Designing a helical binder for prephenate dehydrogenase

A glutamine sits among leucines and a valine on a helical face of prephenate dehydrogenase, the target of this 94-residue, two-helix minibinder.

Target sequence: MQAIIEKLNENLKVVYRQALDADKKLDELQQQGHGKFASLFTKDAGFGFEAKRFKPYVLDVAADVDALSKSEQLDEEQLKKTVFKLQQLLQLLATFK

Starting binder: SQEEINAAAARRDRDARDYVRSLKNYIIAIKMALRIVKFIIRMLEGKGRHKLANEFKQMYKEDMRLLARVKRQLEEAKVEAEEAAAPAKALGLN

Folding the sequences together gives this model.
């Protein structure tokens, strides 16, 4: 379990930097008058909210990983959901490079 | 007008190159996700958690199907980029 948590946190550090860079680009586009953005994810991605920037989604996954690290028993459904959400972030952030 | 033709050719060439780059980045992200899932499968099997490991194997298989699909899209995008580059080169735009 601890090895899995460490792996997820390693990837979250990368994702967080990418999210900050992507959110900068989104801010620039909004300033140029391109301010009508759809939410970044649909409900199919497994997030319980909608946002037009990446940082809230990264913080949500980080909270999931923190909760997993503090649980005495492996929450199997939460682990699957957390990994799925991280994959969705990785894939979407790739379009903003 | 010739100006409109040049602008359209330049736009097509630029958009085709940008799309190829985007697909390459997407493939890198899918491969990163595959590595994460494979690591988790290995850890779970080492702990005897075979039922949970099998659920992640299904996620891995879905990601592999996505990877194959995006690789096909990349090959098609490369053909379009080659086709878009020729008119732009003939017009001196690249």
């Amino acid at each position: 379990m601890q090895a899995i948590i460490e792996k997820l946190n390693e990837n979250l550090k990368v994702v967080y930097r990418q999210a900050l860079d992507a959110d900068k680009k989104l801010d620039e586009l909004q300033q140029q008058g391109h301010g009508k953005f759809a939410s970044l994810f649909t409900k199919d991605a497994g997030f319980g909210f909608e946002a037009k920037r990446f940082k809230p989604y990264v913080l949500d996954v980080a909270a999931d990983v923190d909760a997993l690290s503090k649980s005495e028993q492996l929450d199997e459904e939460q682990l699957k959901k957390t990994v799925f959400k991280l994959q969705q972030l990785l894939q979407l952030l790739a379009t903003f490079k | 007008s010739q100006e409109e033709i040049n602008a359209a050719a330049a736009r097509r060439d630029r958009d085709a190159r940008d799309y190829v780059r985007s697909l390459k980045n997407y493939i890198i992200a899918i491969k990163m996700a595959l590595r994460i899932v494979k690591f988790i499968i290995r850890m779970l099997e080492g702990k005897g958690r075979h039922k949970l490991a099998n659920e992640f194997k299904q996620m891995y298989k879905e990601d592999m199907r996505l990877l194959a699909r995006v690789k096909r899209q990349l090959e098609e995008a490369k053909v379009e980029a080659e086709e878009a580059a020729a008119p732009a080169k003939a017009l001196g735009l690249n």

All structures and outcomes here are computed, so each verdict rests on a prediction rather than an assay. Each step mutates the reference, the best binder so far.

1. Problem: Binder A33 rests against that glutamine, target Q87, and M43 against target I4. Is the A33→R + M43→L variant predicted to bind worse? Solution: Yes, far worse, with no reliable placement on the target. Arginine may be too bulky here, but either mutation could be responsible.

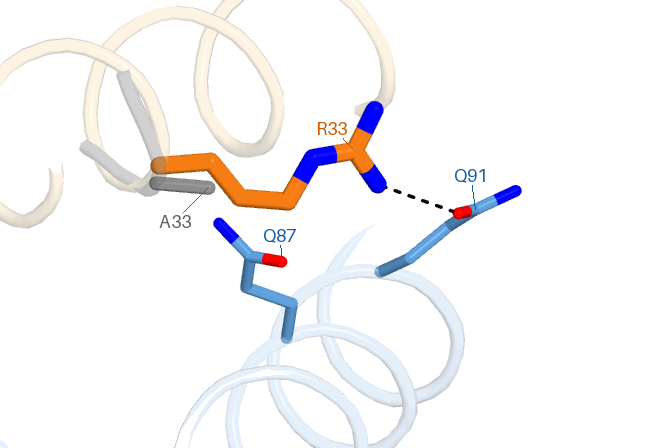
A33→R near target Q87 and Q91, with the old side chain gray, the new one orange and target residues blue. Dashes in these pictures mark polar contacts in a single prediction; some don't hold up in repeat predictions, and the text doesn't count them.

2. Problem: A33 contacts target Q87, while D63 only grazes target Q87 and Q91. Which is predicted to bind more strongly, A33→Q + D63→L or the reference? Solution: The variant appears stronger and becomes the reference. Q33 hydrogen-bonds to the target's V83 backbone and lies against its Q87 and L90, while L63 meets target Q87. Both plausibly fill spare room, though their contributions are not separated.

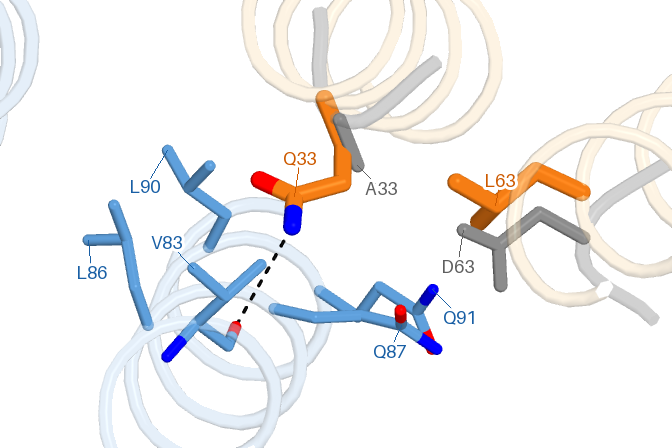
A33→Q + D63→L with target V83, L86, Q87, L90 and Q91.

3. Problem: Y26 leans on target Q91, and L44 on target I4. True or false: Y26→R + L44→P would outperform the reference. Solution: False, it is predicted to fall far short. R26 hydrogen-bonds to target Q91, but P44 keeps no lasting contact. Proline may disrupt the first helix, although arginine could share the blame.

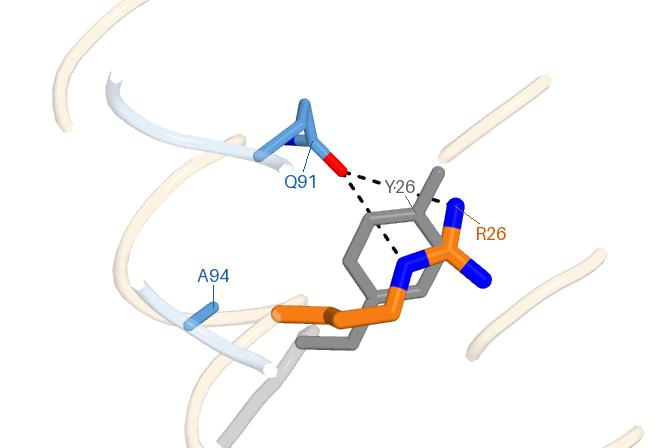
Y26→R with target Q91 and A94.

4. Problem: L52 covers target E76 and K80, and F56 covers target L79, K80 and V83. Could L52→K + F56→S give a tighter hold? Solution: No, the expected hold is much looser, and the complex cannot be modelled with confidence. Removing both hydrophobic side chains probably strips away the second helix's footing.

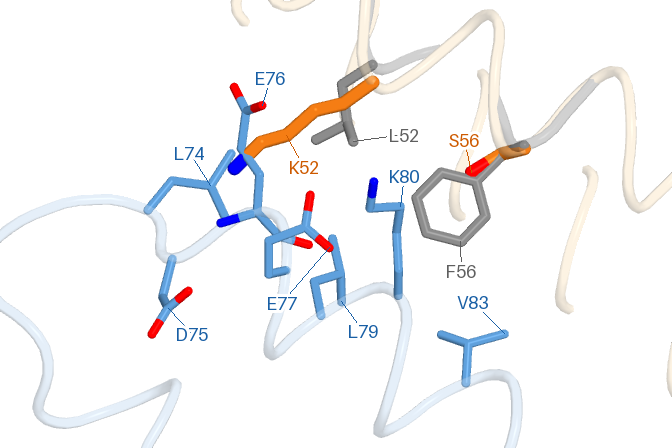
L52→K + F56→S, laid onto the earlier design's pose, near target E76, L79, K80 and V83.

5. Problem: L63 sits against target Q87. Would L63→E be expected to raise or lower binding? Solution: Lower it, most likely. E63 keeps the contact and adds a hydrogen bond to target Q87, which may not repay the cost of drawing a charge partly out of water.

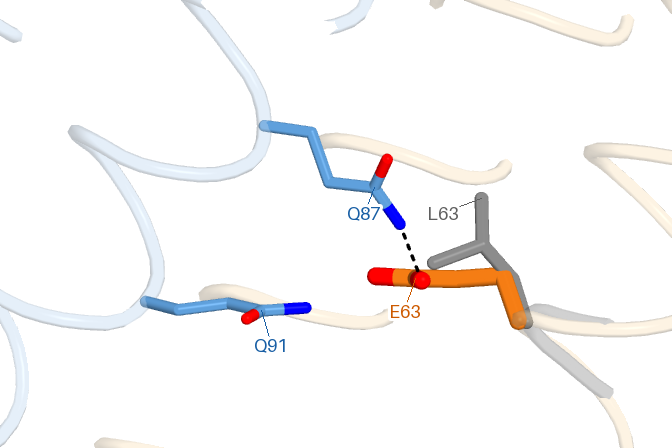
L63→E with target Q87 and Q91.

6. Problem: R21 brushes target K97, and I40 contacts target I4. What's the verdict on R21→K + I40→M? Solution: Unfavourable, with weaker predicted binding. K21 finds no steady partner. M40 reaches target I4 and L8, but binder Q33 loses its backbone hydrogen bond. The longer methionine may nudge the helix, though neither mutation is tested alone.

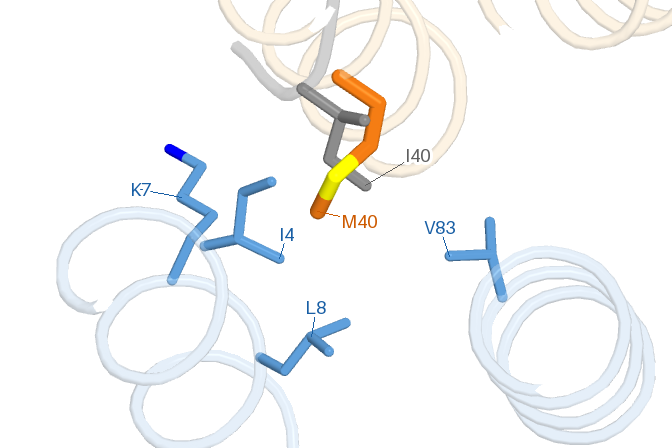
I40→M with target I4, K7, L8 and V83.

7. Problem: A29 lightly touches target L90 and A94, and L63 meets target Q87. Is A29→S + L63→E predicted to bind worse? Solution: Yes, far worse. S29 hydrogen-bonds to the target's L90 backbone, and E63 to target Q87. L63→E alone costs less, so serine probably adds harm, perhaps by putting a polar group in nonpolar surroundings.

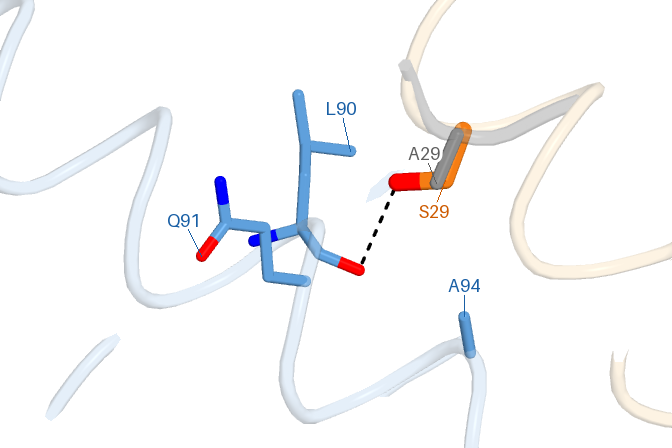
A29→S with target L90, Q91 and A94.

8. Problem: R49, in the loop between the binder's helices, forms a salt bridge with target E76. How does R49→G rank against the reference? Solution: The reference is predicted to bind more strongly. Glycine holds no contact with the target, and the lost charge pair is the likely cost.

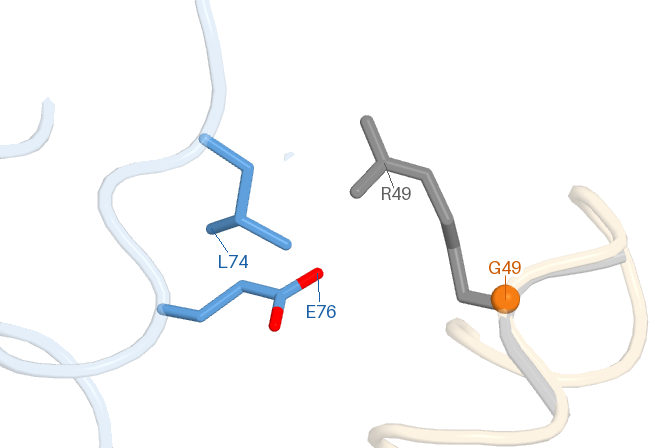
R49→G with target L74 and E76.

9. Problem: F39 lies against target A3 and K7, while K47 skims target M1. True or false: F39→H + K47→F would outperform the reference. Solution: False, it is expected to do far worse, with no dependable binding arrangement. Histidine may be too polar to replace phenylalanine, but K47→F could also contribute.

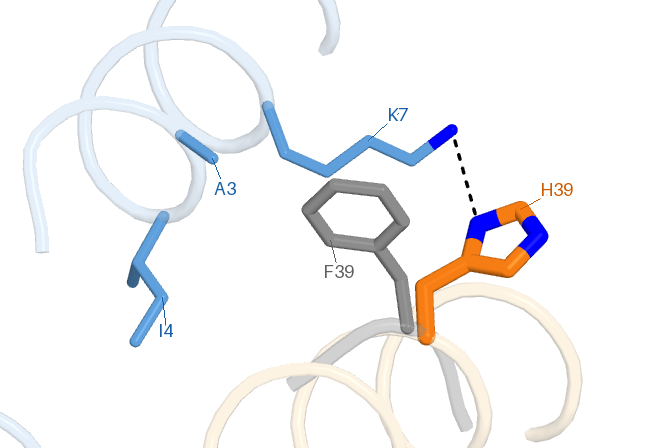
F39→H with target A3, I4 and K7.

10. Problem: R49 pairs with target E76. Could R49→W tighten the hold? Solution: No, the predicted hold is looser. Tryptophan reaches target L74, but that hydrophobic contact apparently cannot replace the salt bridge.

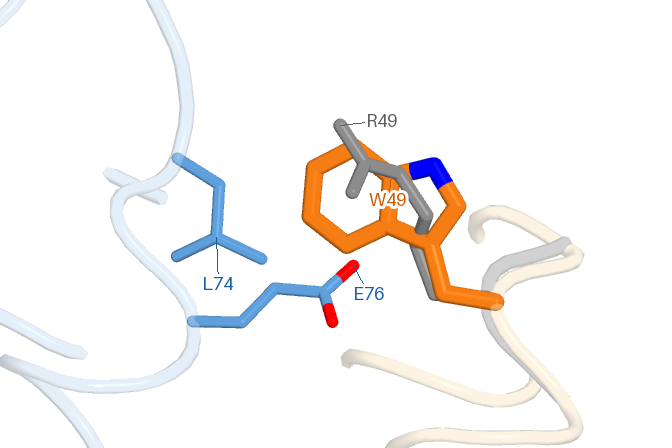
R49→W with target L74 and E76.

11. Problem: M59 rests on target V83. Would M59→L be expected to raise or lower binding? Solution: Raise it, most likely, and this variant becomes the reference. L59 nestles against target Q87, with a backbone hydrogen bond to it. The binder also resettles, bringing its S22, N25 and Y26 to target Q18, while Y26 leaves target Q91. The shorter, branched leucine may permit this new seating.

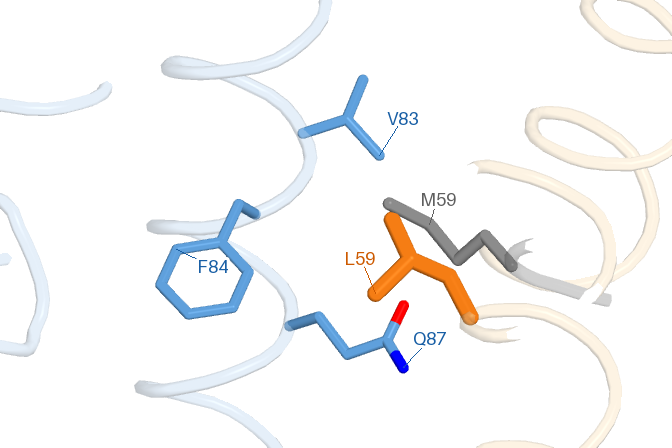
M59→L with target V83, F84 and Q87.

12. Problem: Q73 has only glancing contact with target A94 and K97. What's the verdict on Q73→M? Solution: Strongly unfavourable in the prediction. M73 makes no lasting contact, and the binder slips, losing the contacts just gained at target Q18. The old side chain's faint contacts do not explain so large a change.

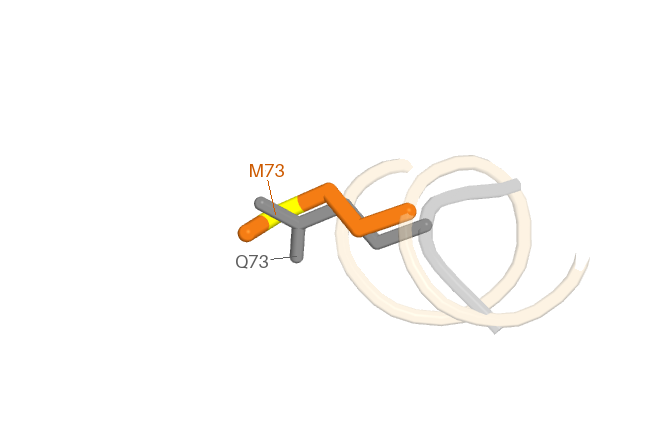
Q73→M, with the old binder laid onto the new pose and no target residue near enough to draw.

13. Problem: R49 lies against target E76 and forms a salt bridge with it. Is R49→S predicted to bind worse? Solution: Yes, far worse. Serine loses touch with the target, and the binder moves, giving up the same contacts at target Q18. Like glycine and tryptophan, serine lacks the positive charge that seems to anchor this loop.

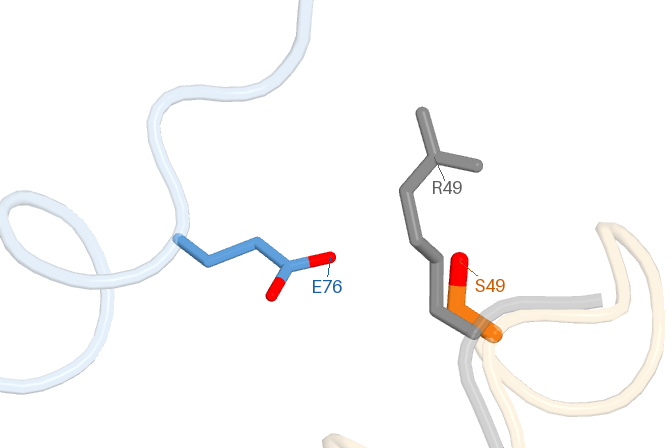
R49→S near target E76, with the old binder laid onto the new pose.

14. Problem: Y19 contacts target K97. Y26 contacts target Q18, L93 and A94, and hydrogen-bonds to the L93 backbone. Which is predicted to bind more strongly, Y19→D + Y26→L or the reference? Solution: The variant appears stronger and becomes the reference. D19 forms a salt bridge with target K25, L26 fits against target L93, A94 and K97, and binder S22 and L23 now reach target K97 too. The charge pair, the more compact hydrophobic side chain, or both may help.

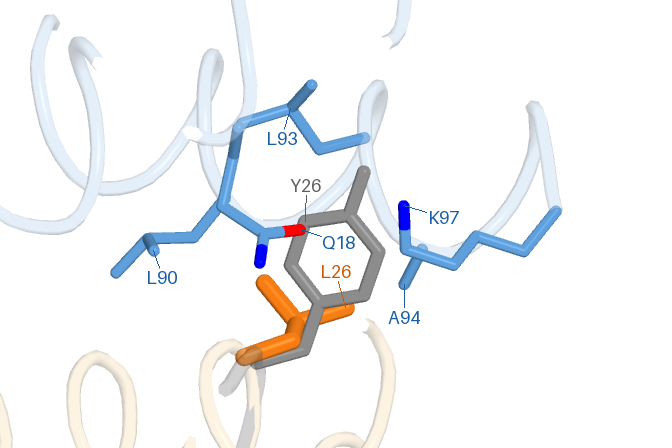
Y26→L with target Q18, L90, L93, A94 and K97.

15. Problem: L59 holds target Q87, and L66 lies against target L90 and Q91. True or false: L59→H + L66→H would outperform the reference. Solution: False, predicted binding is much weaker. H59 loses contact, H66 only grazes target Q91, and the binder shifts, breaking the salt bridge to target K25. Together, the polar rings seem poor substitutes for leucine.

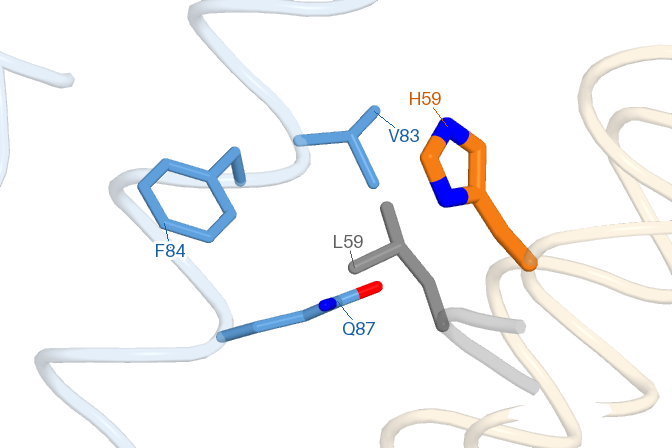
L59→H with target V83, F84 and Q87.

16. Problem: A29 touches target V14 and has a backbone hydrogen bond with target N11. Could A29→N give a tighter hold? Solution: No, a much looser one is predicted. N29 contacts target V14, V15 and L90 and hydrogen-bonds to target Q18, but binder S22 and L23 lose their contacts with target K97. As with serine, a larger, more polar group seems ill suited to this spot.

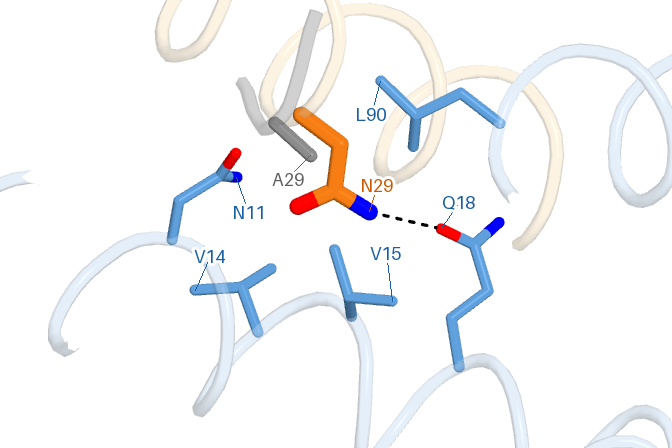
A29→N with target N11, V14, V15, Q18 and L90.

17. Problem: L63 rests against target Q87. Would L63→H be expected to raise or lower binding? Solution: Lower it, most likely. H63 still meets target Q87, and binder E62 gains a hydrogen bond to it, but binder L59 loses its hold there. Taken with the glutamate result, this suggests a preference for a nonpolar side chain.

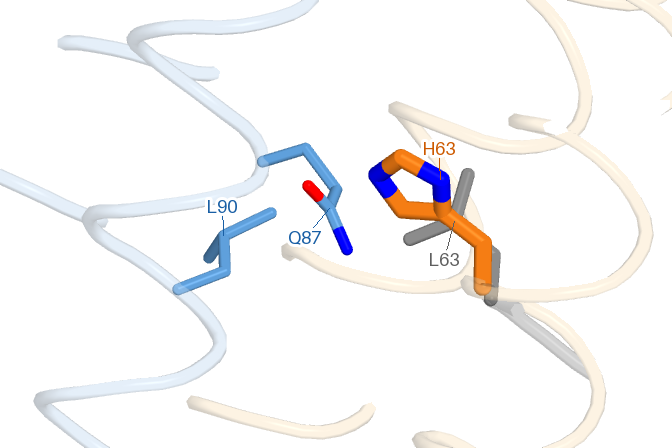
L63→H with target Q87 and L90.

The best design overall comes from step 14 and carries Y19→D + Y26→L + A33→Q + M59→L + D63→L. It is predicted to bind far better than the start, with a confidently modelled interface.

Final binder: SQEEINAAAARRDRDARDDVRSLKNLIIAIKMQLRIVKFIIRMLEGKGRHKLANEFKQLYKELMRLLARVKRQLEEAKVEAEEAAAPAKALGLN

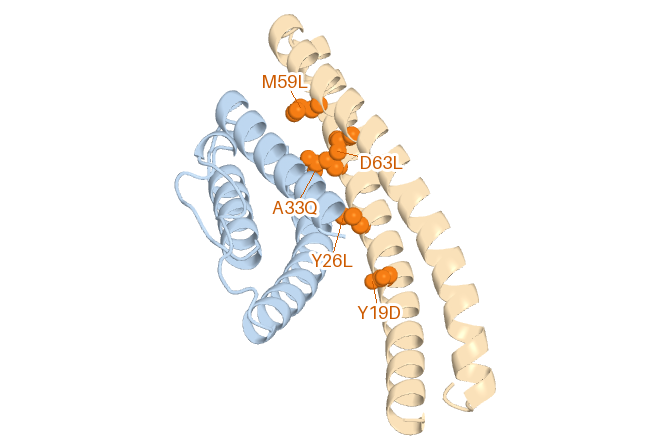
The final complex, with the target pale blue, the binder pale orange and side chains that differ from the start as orange spheres.

The predictions favor leucines at binder positions 59 and 63 against target Q87, and a small alanine at 29 beside target V14. They favor a positive charge at 49 facing target E76, and keeping glutamine at 73. Support for Q33 by the target's V83 backbone, D19 opposite target K25, and L26 against target L93 and A94 comes from paired mutations. So does the case for keeping binder F39, I40, M43, L44, L52, F56 and L66 as hydrophobic cover along the target's helices.

The predictions disfavor polar replacements at 29 and 63, even those that add a hydrogen bond, as well as uncharged residues at 49 and, less certainly, proline in the first helix. Overall, they favor snug nonpolar side chains along the site, with a salt bridge at each end.